Reading a nanobody interface on a bacterial HEAT repeat protein

The nanobody covers a largely helical surface on its target, a bacterial HEAT repeat domain-containing protein. This surface includes a leucine and several basic residues near the N-terminus, an acidic patch, and nonpolar side chains mixed with charged ones further along the chain.

Target sequence: MYMSSLEERRARRNEIKLVTAALYEAKVKNEEILRVLMKVCEADREEATSAFQNEKFMLHPCRELYQYLILEKGFEEHDADVFVHTKAVRALADNKELSELSPAKMFDTINKAKK

Starting nanobody (VHH) sequence: EVQLVESGGGVVQPGRSLRLSCAASGFSVSGSEMHWVRQAPGKGLEWIGYINFFGGTQYNPSLKSLVTISRDDSTNTLYLQMNSLRAEDTAIYYCAKSSSFSRRASDLEGFDYWGKGTLVTVSS

Modelled complex:
């Protein structure tokens, strides 16, 4: 059974995604995140930049929002998952600057939008 | 329901260009990570590239100079432009939607939905 380039690409994406998330959570400076991704994960600059942007503008905000919904708004896990997957992802894709808001402000902004 | 339908395949001569389409329904391509993948006869799946949430693209390095991925948000359609086609580009071409978010960064990313594929045959 030979390994397809799809399986290799997925494994690389998951490695890069996890490393990016860990470094971003640790508040490592942006250029240092890129440097580590390029040196340790052997990502090229395009891959590293894309992973950093996805984390900063989508994945990290969604994780922060999910936790806020559970801890502060009393959402059950299913309801928080649904809100994030159906409303938050779309809102952030439409306006990535929402990622700069606190989870509370992000929730209020998204919740007022009828999408 | 989420559906992906590829079209635009067929028989083409070497050296020609071809644009494949992927019509999406049940979700918005602009809020999703969308991929193109192909499978040549007797081979495994080969990743071609993707377009991310924000319109940025990345490609398989071996194909980067030959392909371009784009989307049209108004028609909810993903495209694959292929240039300078060669016999080795003969394959079934699929579009796929990946997961948008996982609550834990350690969760593996997967493809949620696939189209049925469209066959491209490069032959004189």
């Amino acid at each position: 059974m030979y390994m397809s380039s799809l399986e290799e690409r997925r494994a690389r994406r998951n490695e890069i995604k996890l490393v990016t998330a860990a470094l971003y959570e640790a508040k490592v400076k942006n250029e240092e995140i890129l440097r580590v991704l390029m040196k340790v994960c052997e990502a090229d600059r395009e891959e590293a930049t894309s992973a950093f942007q996805n984390e900063k503008f989508m994945l990290h905000p969604c994780r922060e929002l999910y936790q806020y919904l559970i801890l502060e708004k009393g959402f059950e896990e299913h309801d928080a998952d649904v809100f994030v997957h159906t409303k938050a992802v779309r809102a952030l894709a439409d306006n990535k600057e929402l990622s700069e808001l606190s989870p509370a402000k992000m929730f209020d902004t998204i919740n007022k939008a009828k999408k | 329901e989420v559906q992906l339908v590829e079209s635009g395949g067929g028989v083409v001569q070497p050296g020609r260009s071809l644009r494949l389409s992927c019509a999406a329904s049940g979700f918005s391509v602009s809020g999703s990570e969308m991929h193109w993948v192909r499978q040549a006869p007797g081979k495994g799946l080969e990743w071609i590239g993707y377009i991310n949430f924000f319109g940025g693209t990345q490609y398989n390095p071996s194909l980067k100079s030959l392909v371009t991925i784009s989307r049209d948000d108004s028609t909810n359609t993903l495209y694959l432009q292929m240039n300078s086609l060669r016999a080795e580009d003969t394959a079934i071409y699929y579009c796929a939607k990946s997961s948008s978010f996982s609550r834990r960064a350690s969760d593996l990313e997967g493809f949620d939905y696939w189209g049925k594929g469209t066959l491209v045959t490069v032959s004189s």

Numbering is sequential along each chain and follows no antibody scheme. All structures and binding outcomes here are computed, with no experimental measurement behind them. Each mutant changes one binder residue in the incumbent, the best design so far, and is compared with it.

1. Q: What does S102I do in CDR3? A: Predicted binding stays about the same. Serine only brushes target R63, whereas isoleucine rests against target C62, V84 and H85. Binder F101 meanwhile loses its packing on target C62, R63 and V84, so the neighbours may simply trade contacts. The incumbent stays.

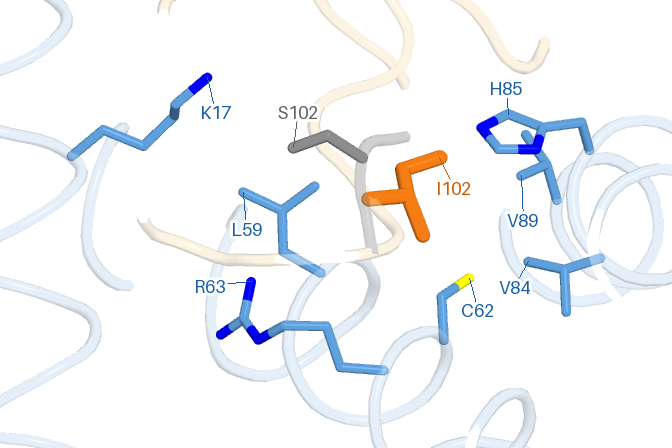
S102I, with the old side chain gray, the new one orange and target residues, including C62, V84 and H85, blue. Each close-up shows one of several predicted models, with close polar atoms joined by dashes; the text goes by what most predictions agree on, which may be fewer bonds.

2. Q: How does N52Q, a longer amide in CDR2, fare? A: It is predicted to boost binding, and the mutant becomes the incumbent. Asparagine hardly reaches target S50 and N54, while glutamine packs against the latter. Binder E33 exchanges its hydrogen bond to target N54 for a salt bridge with target K17. These gains apparently outweigh the loss of polar contacts to target E46.

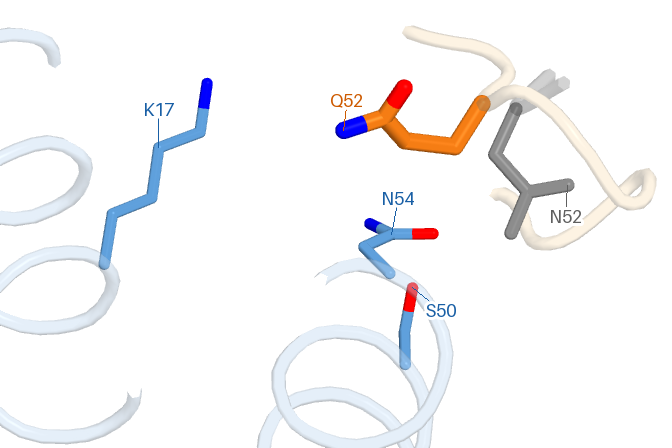
N52Q beside target K17, S50 and N54.

3. Q: What happens when F101Q removes a CDR3 ring? A: Expected affinity hardly moves, and phenylalanine is retained. It lies against target C62, R63, V84 and H85, with a backbone hydrogen bond to that histidine, whereas glutamine merely grazes target L59. The contacts do not explain why losing so much costs so little.

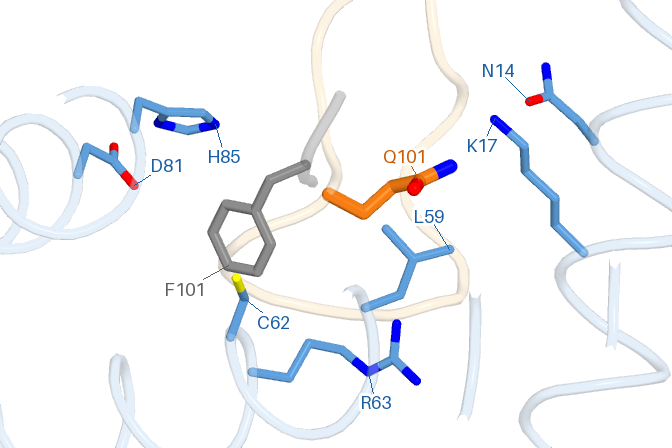
F101Q with target L59, C62, R63 and H85.

4. Q: Does S28Q in CDR1 matter? A: Binding is predicted to hold steady, so serine remains. A hydrogen bond to target R90 gives way to packing against the same arginine, plausibly an even exchange.

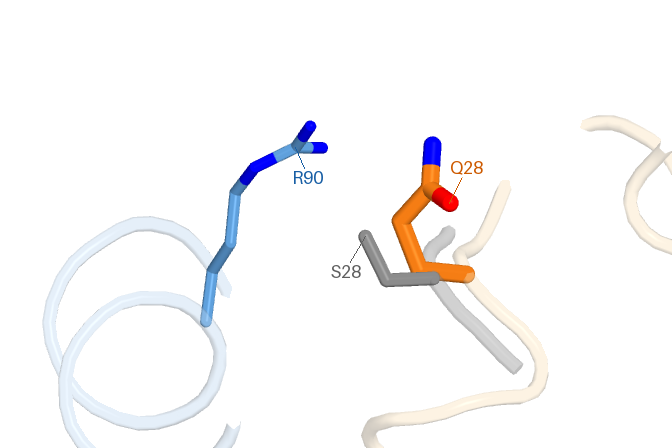
S28Q next to target R90.

5. Q: What comes of removing a CDR3 side chain with S102G? A: No real change in affinity is expected, and the incumbent stands. Both residues only skim target R63. Together with the isoleucine mutant, this suggests that the side chain here contributes little.

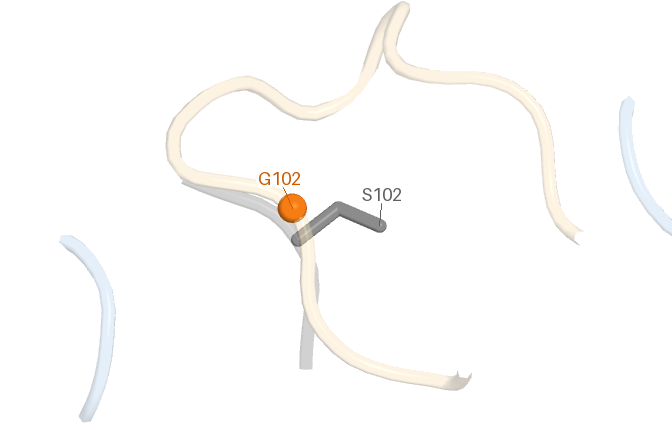
S102G, with no target residue close enough to be drawn.

6. Q: What is the effect of T57K in CDR2? A: This mutation is expected to enhance affinity and is carried forward. Lysine, like threonine, scarcely meets target E46, although binder E109 gains a backbone hydrogen bond to target R13. A positive charge near the acidic patch may help at a distance, since the lysine forms no salt bridge.

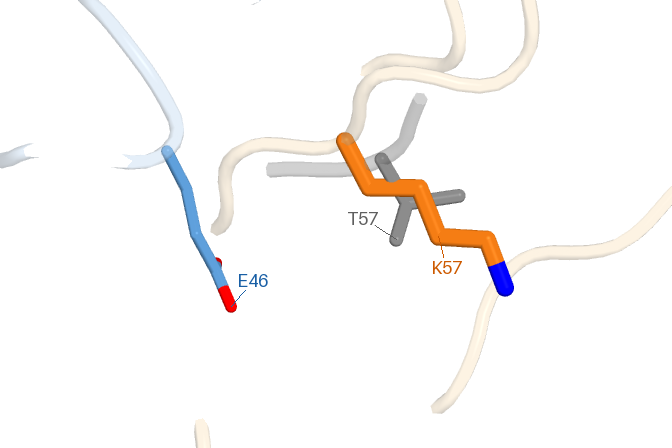
T57K near target E46.

7. Q: How does the CDR2 mutation F54E compare? A: It is predicted to diminish binding greatly and is dropped. Phenylalanine sits against target Q53, N54, F57, M58 and K96. The mutant cannot be placed reliably on the target, so its contacts are unknown, but a carboxylate probably substitutes poorly for a ring on this partly nonpolar patch.

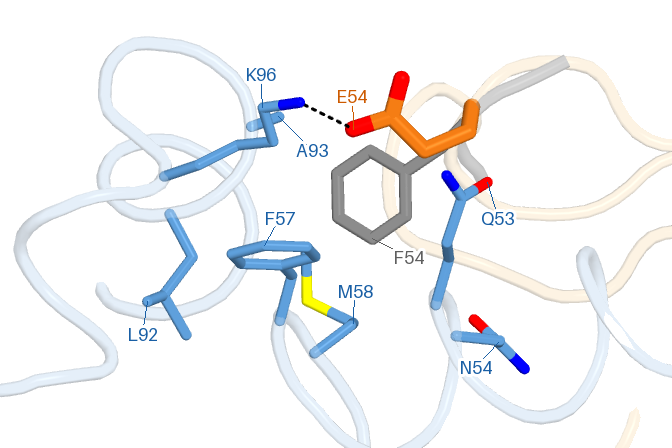
F54E with target Q53, N54, F57, M58 and K96.

8. Q: And Y50Q, also in CDR2? A: A boost in binding is predicted, making this mutant the incumbent. Tyrosine leans on target R13, which glutamine barely reaches. That arginine loses its links to binder E33 and S98 but now meets binder W47, and binder L45 gains a backbone hydrogen bond with target L6. Removing the ring may let the framework settle more closely.

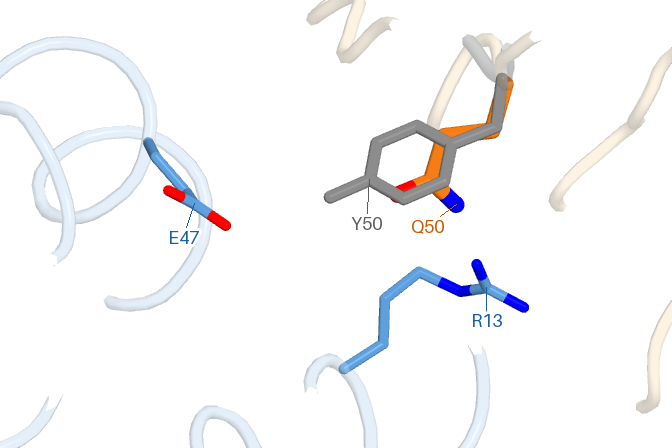
Y50Q alongside target R13 and E47.

9. Q: What does the hydroxyl added by F101Y change? A: Predicted affinity is essentially unaltered, and the mutation is not kept. Tyrosine preserves the packing on target C62, R63, V84 and H85 and the backbone hydrogen bond, losing only target Y66. The position again looks tolerant.

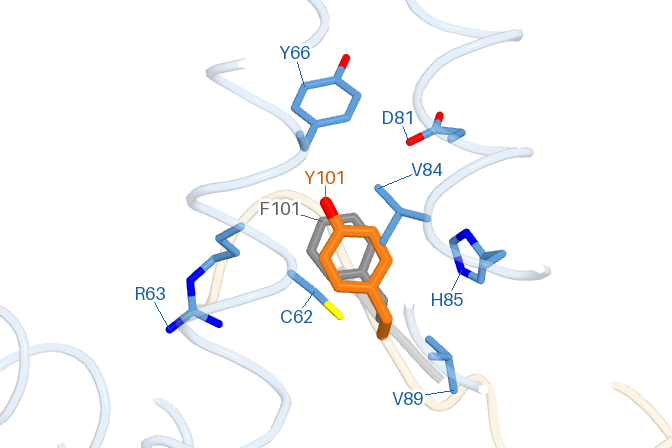
F101Y among target C62, R63, Y66, V84 and H85.

10. Q: How does R103L in CDR3 turn out? A: It is expected to reduce affinity, so arginine stays. The arginine packs against and hydrogen-bonds to target Y66, and forms a salt bridge with target E77. Leucine touches a broader patch, including target C62, Y66 and V84, but makes neither polar link. The extra packing seems not to compensate.

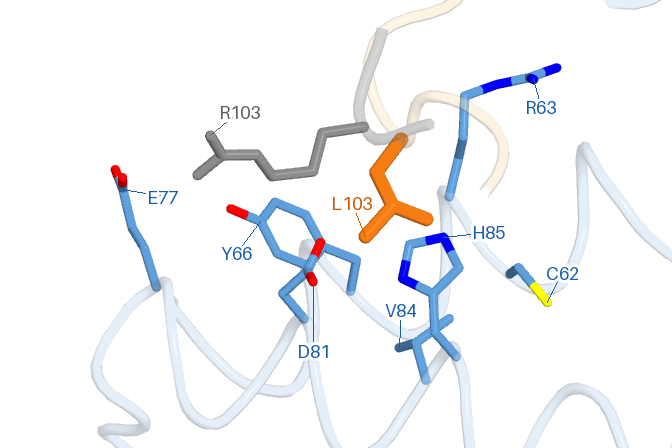
R103L with target C62, Y66, E77 and V84.

11. Q: What follows from Q52L? A: Binding is predicted to diminish sharply, and the incumbent holds. Glutamine now only lightly touches target S50 and N54, while leucine packs against that asparagine. Leucine cannot hydrogen-bond through its side chain, so it may cover polar groups without replacing their bonds to water.

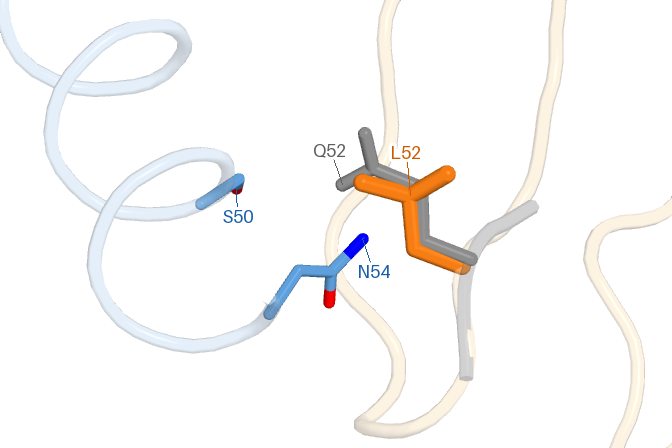
Q52L facing target S50 and N54.

12. Q: Where does F54Y leave the design? A: A large reduction in affinity is expected, so phenylalanine remains. Tyrosine keeps the packing on target F57, M58 and K96 and adds hydrogen bonds to the backbones of target F57 and L92, while binder W47 loses target R13. These contacts hardly explain so large a drop, though burying the hydroxyl may be costly.

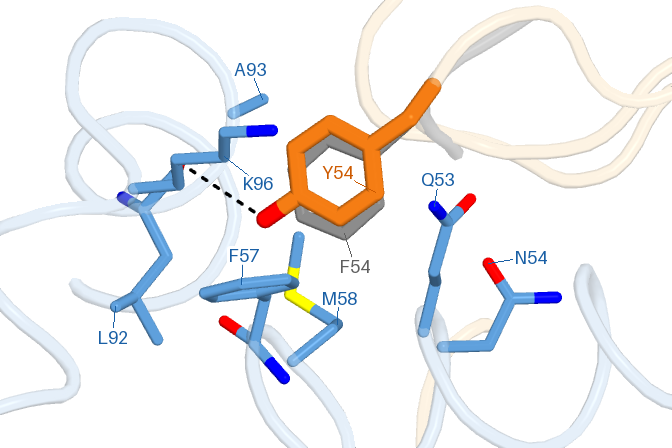
F54Y amid target F57, M58, L92 and K96.

13. Q: What if Q52N restores the starting residue? A: The reversal is predicted to diminish binding and is set aside. Asparagine hydrogen-bonds to target S50, which glutamine only brushes, but binder W47 and P61 lose their packing on target R13 and R9, respectively. Given the leucine result, both length and polarity appear to matter.

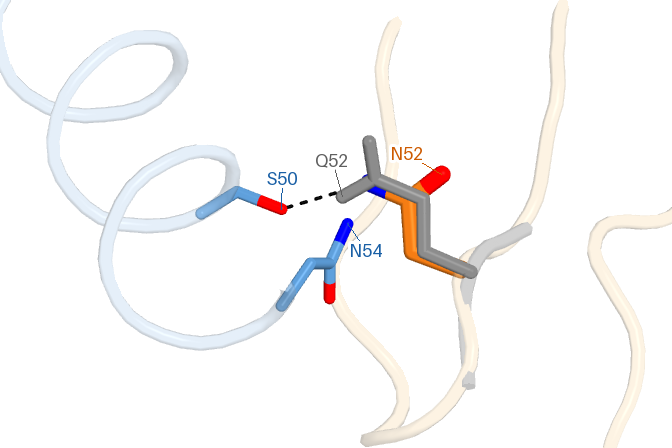
Q52N beside target S50 and N54.

14. Q: What does shortening a CDR1 acid with E33D do? A: It is expected to reduce affinity markedly, and glutamate is kept. The salt bridge switches from target K17 to target R13, and framework contacts from binder L45, W47 and P61 are lost. The shorter reach may favor a less snug arrangement.

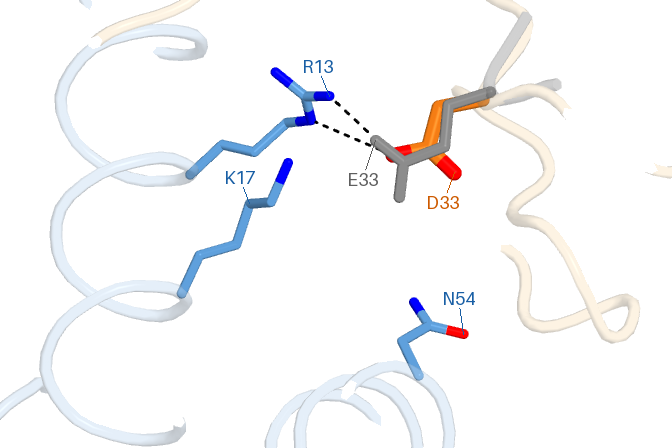
E33D with target R13, K17 and N54.

15. Q: How does Q58R fare beside the acidic patch? A: The prediction is for greatly diminished binding, so glutamine stays. Arginine retains the packing on target E47 and adds salt bridges to target D44 and E47. However, the same framework contacts disappear as with E33D, suggesting that the new pairs come at the expense of overall fit.

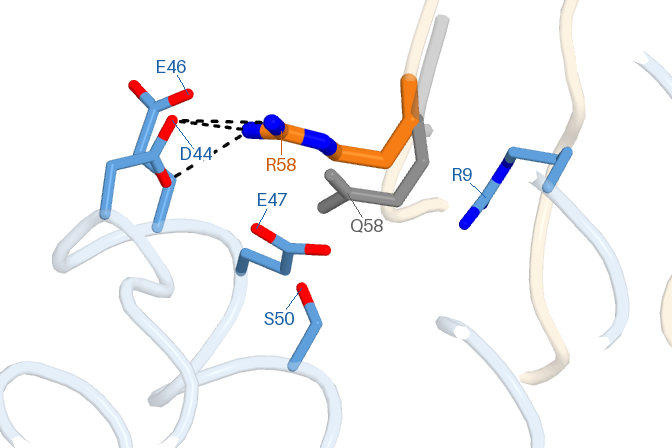
Q58R near target D44, E46 and E47.

16. Q: What about a larger CDR2 ring, F53W? A: Affinity is expected to be reduced, and the mutation is left out. Phenylalanine contacts target N54, M58 and L59. Tryptophan instead occupies target F57, M58, A93 and K96, while binder F54 shifts to target S50, Q53 and N54. Displacing this sensitive neighbour is the likely cost.

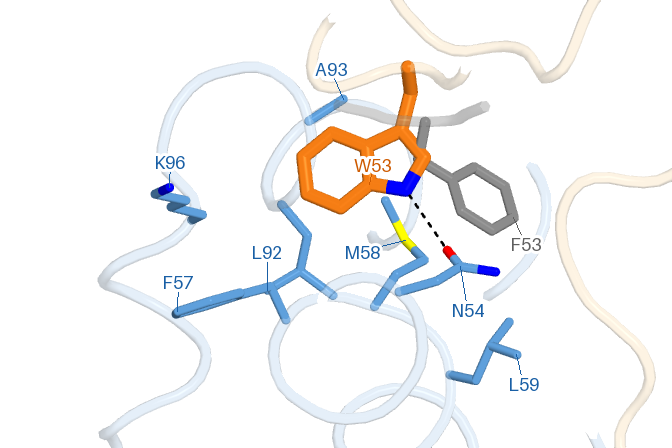
F53W among target N54, F57, M58, A93 and K96.

17. Q: What results from A105E in CDR3? A: It is predicted to diminish binding, leaving the incumbent in place. Alanine grazes target L18, A21 and R63, but glutamate finds no lasting partner. Binder R103 also loses its salt bridge with target E77, so the added charge may unsettle the loop.

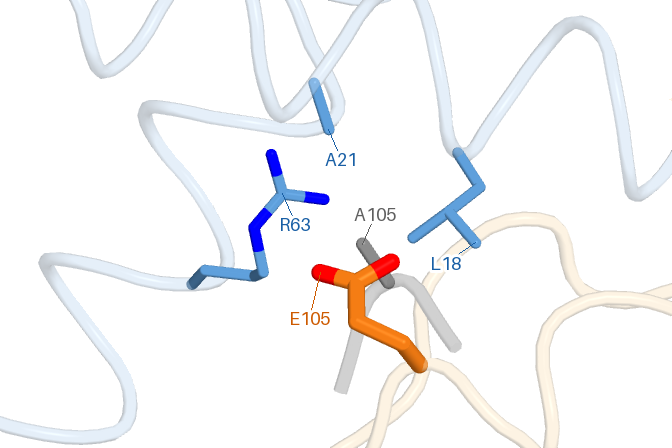
A105E with target L18, A21 and R63.

18. Q: How does R103W compare? A: This mutation is expected to reduce affinity steeply and is not adopted. Tryptophan lies against target C62, R63, Y66 and V84 and gains a backbone hydrogen bond to target R63. Like leucine, it gives up the hydrogen bond to target Y66 and the salt bridge with target E77, which again points to the value of arginine's charged tip.

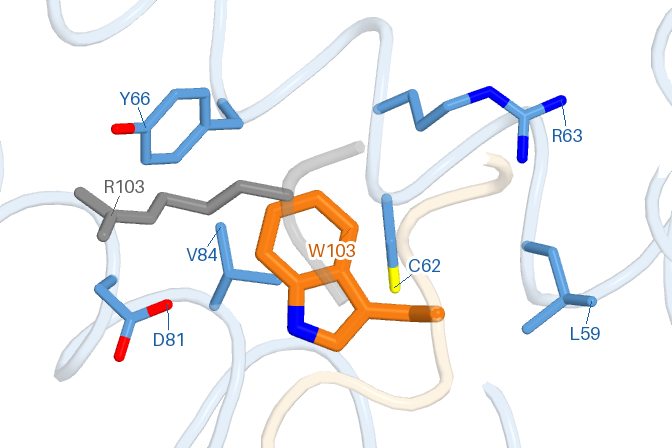
R103W, with the old binder laid onto the new pose, near target C62, R63, Y66 and V84.

The best design of the series carries Y50Q, N52Q and T57K. It is predicted to bind far better than the start, and its interface is modelled with moderate confidence.

Final sequence: EVQLVESGGGVVQPGRSLRLSCAASGFSVSGSEMHWVRQAPGKGLEWIGQIQFFGGKQYNPSLKSLVTISRDDSTNTLYLQMNSLRAEDTAIYYCAKSSSFSRRASDLEGFDYWGKGTLVTVSS

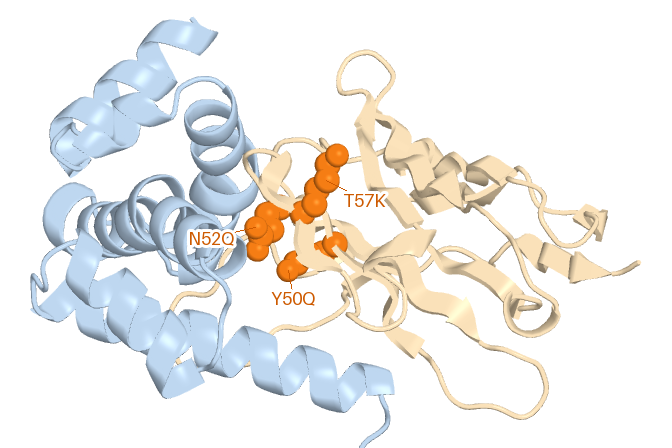
The whole final complex, with the target pale blue, the binder pale orange and side chains that differ from the start as orange spheres.

In the binder's CDR2, the predictions favor phenylalanines at 53 and 54 around target M58, glutamines at 50 and 52, and lysine at 57 near the acidic patch. They also favor long charged side chains elsewhere, with binder E33 reaching target K17 and binder R103 reaching target Y66 and E77. Binder V37, L45, W47, F111 and W114 gather around target L6, and binder E109 pairs with target R13 and K17, although no mutant tests these residues. Binder positions 28, 101 and 102 tolerate the substitutions tried.

The predictions argue against glutamate or tyrosine at binder position 54, tryptophan at 53, leucine or asparagine at 52, aspartate at 33, arginine at 58, glutamate at 105 and hydrophobic replacements at 103. Several of these add local contacts while others vanish elsewhere, so each mutation is best judged across the whole interface.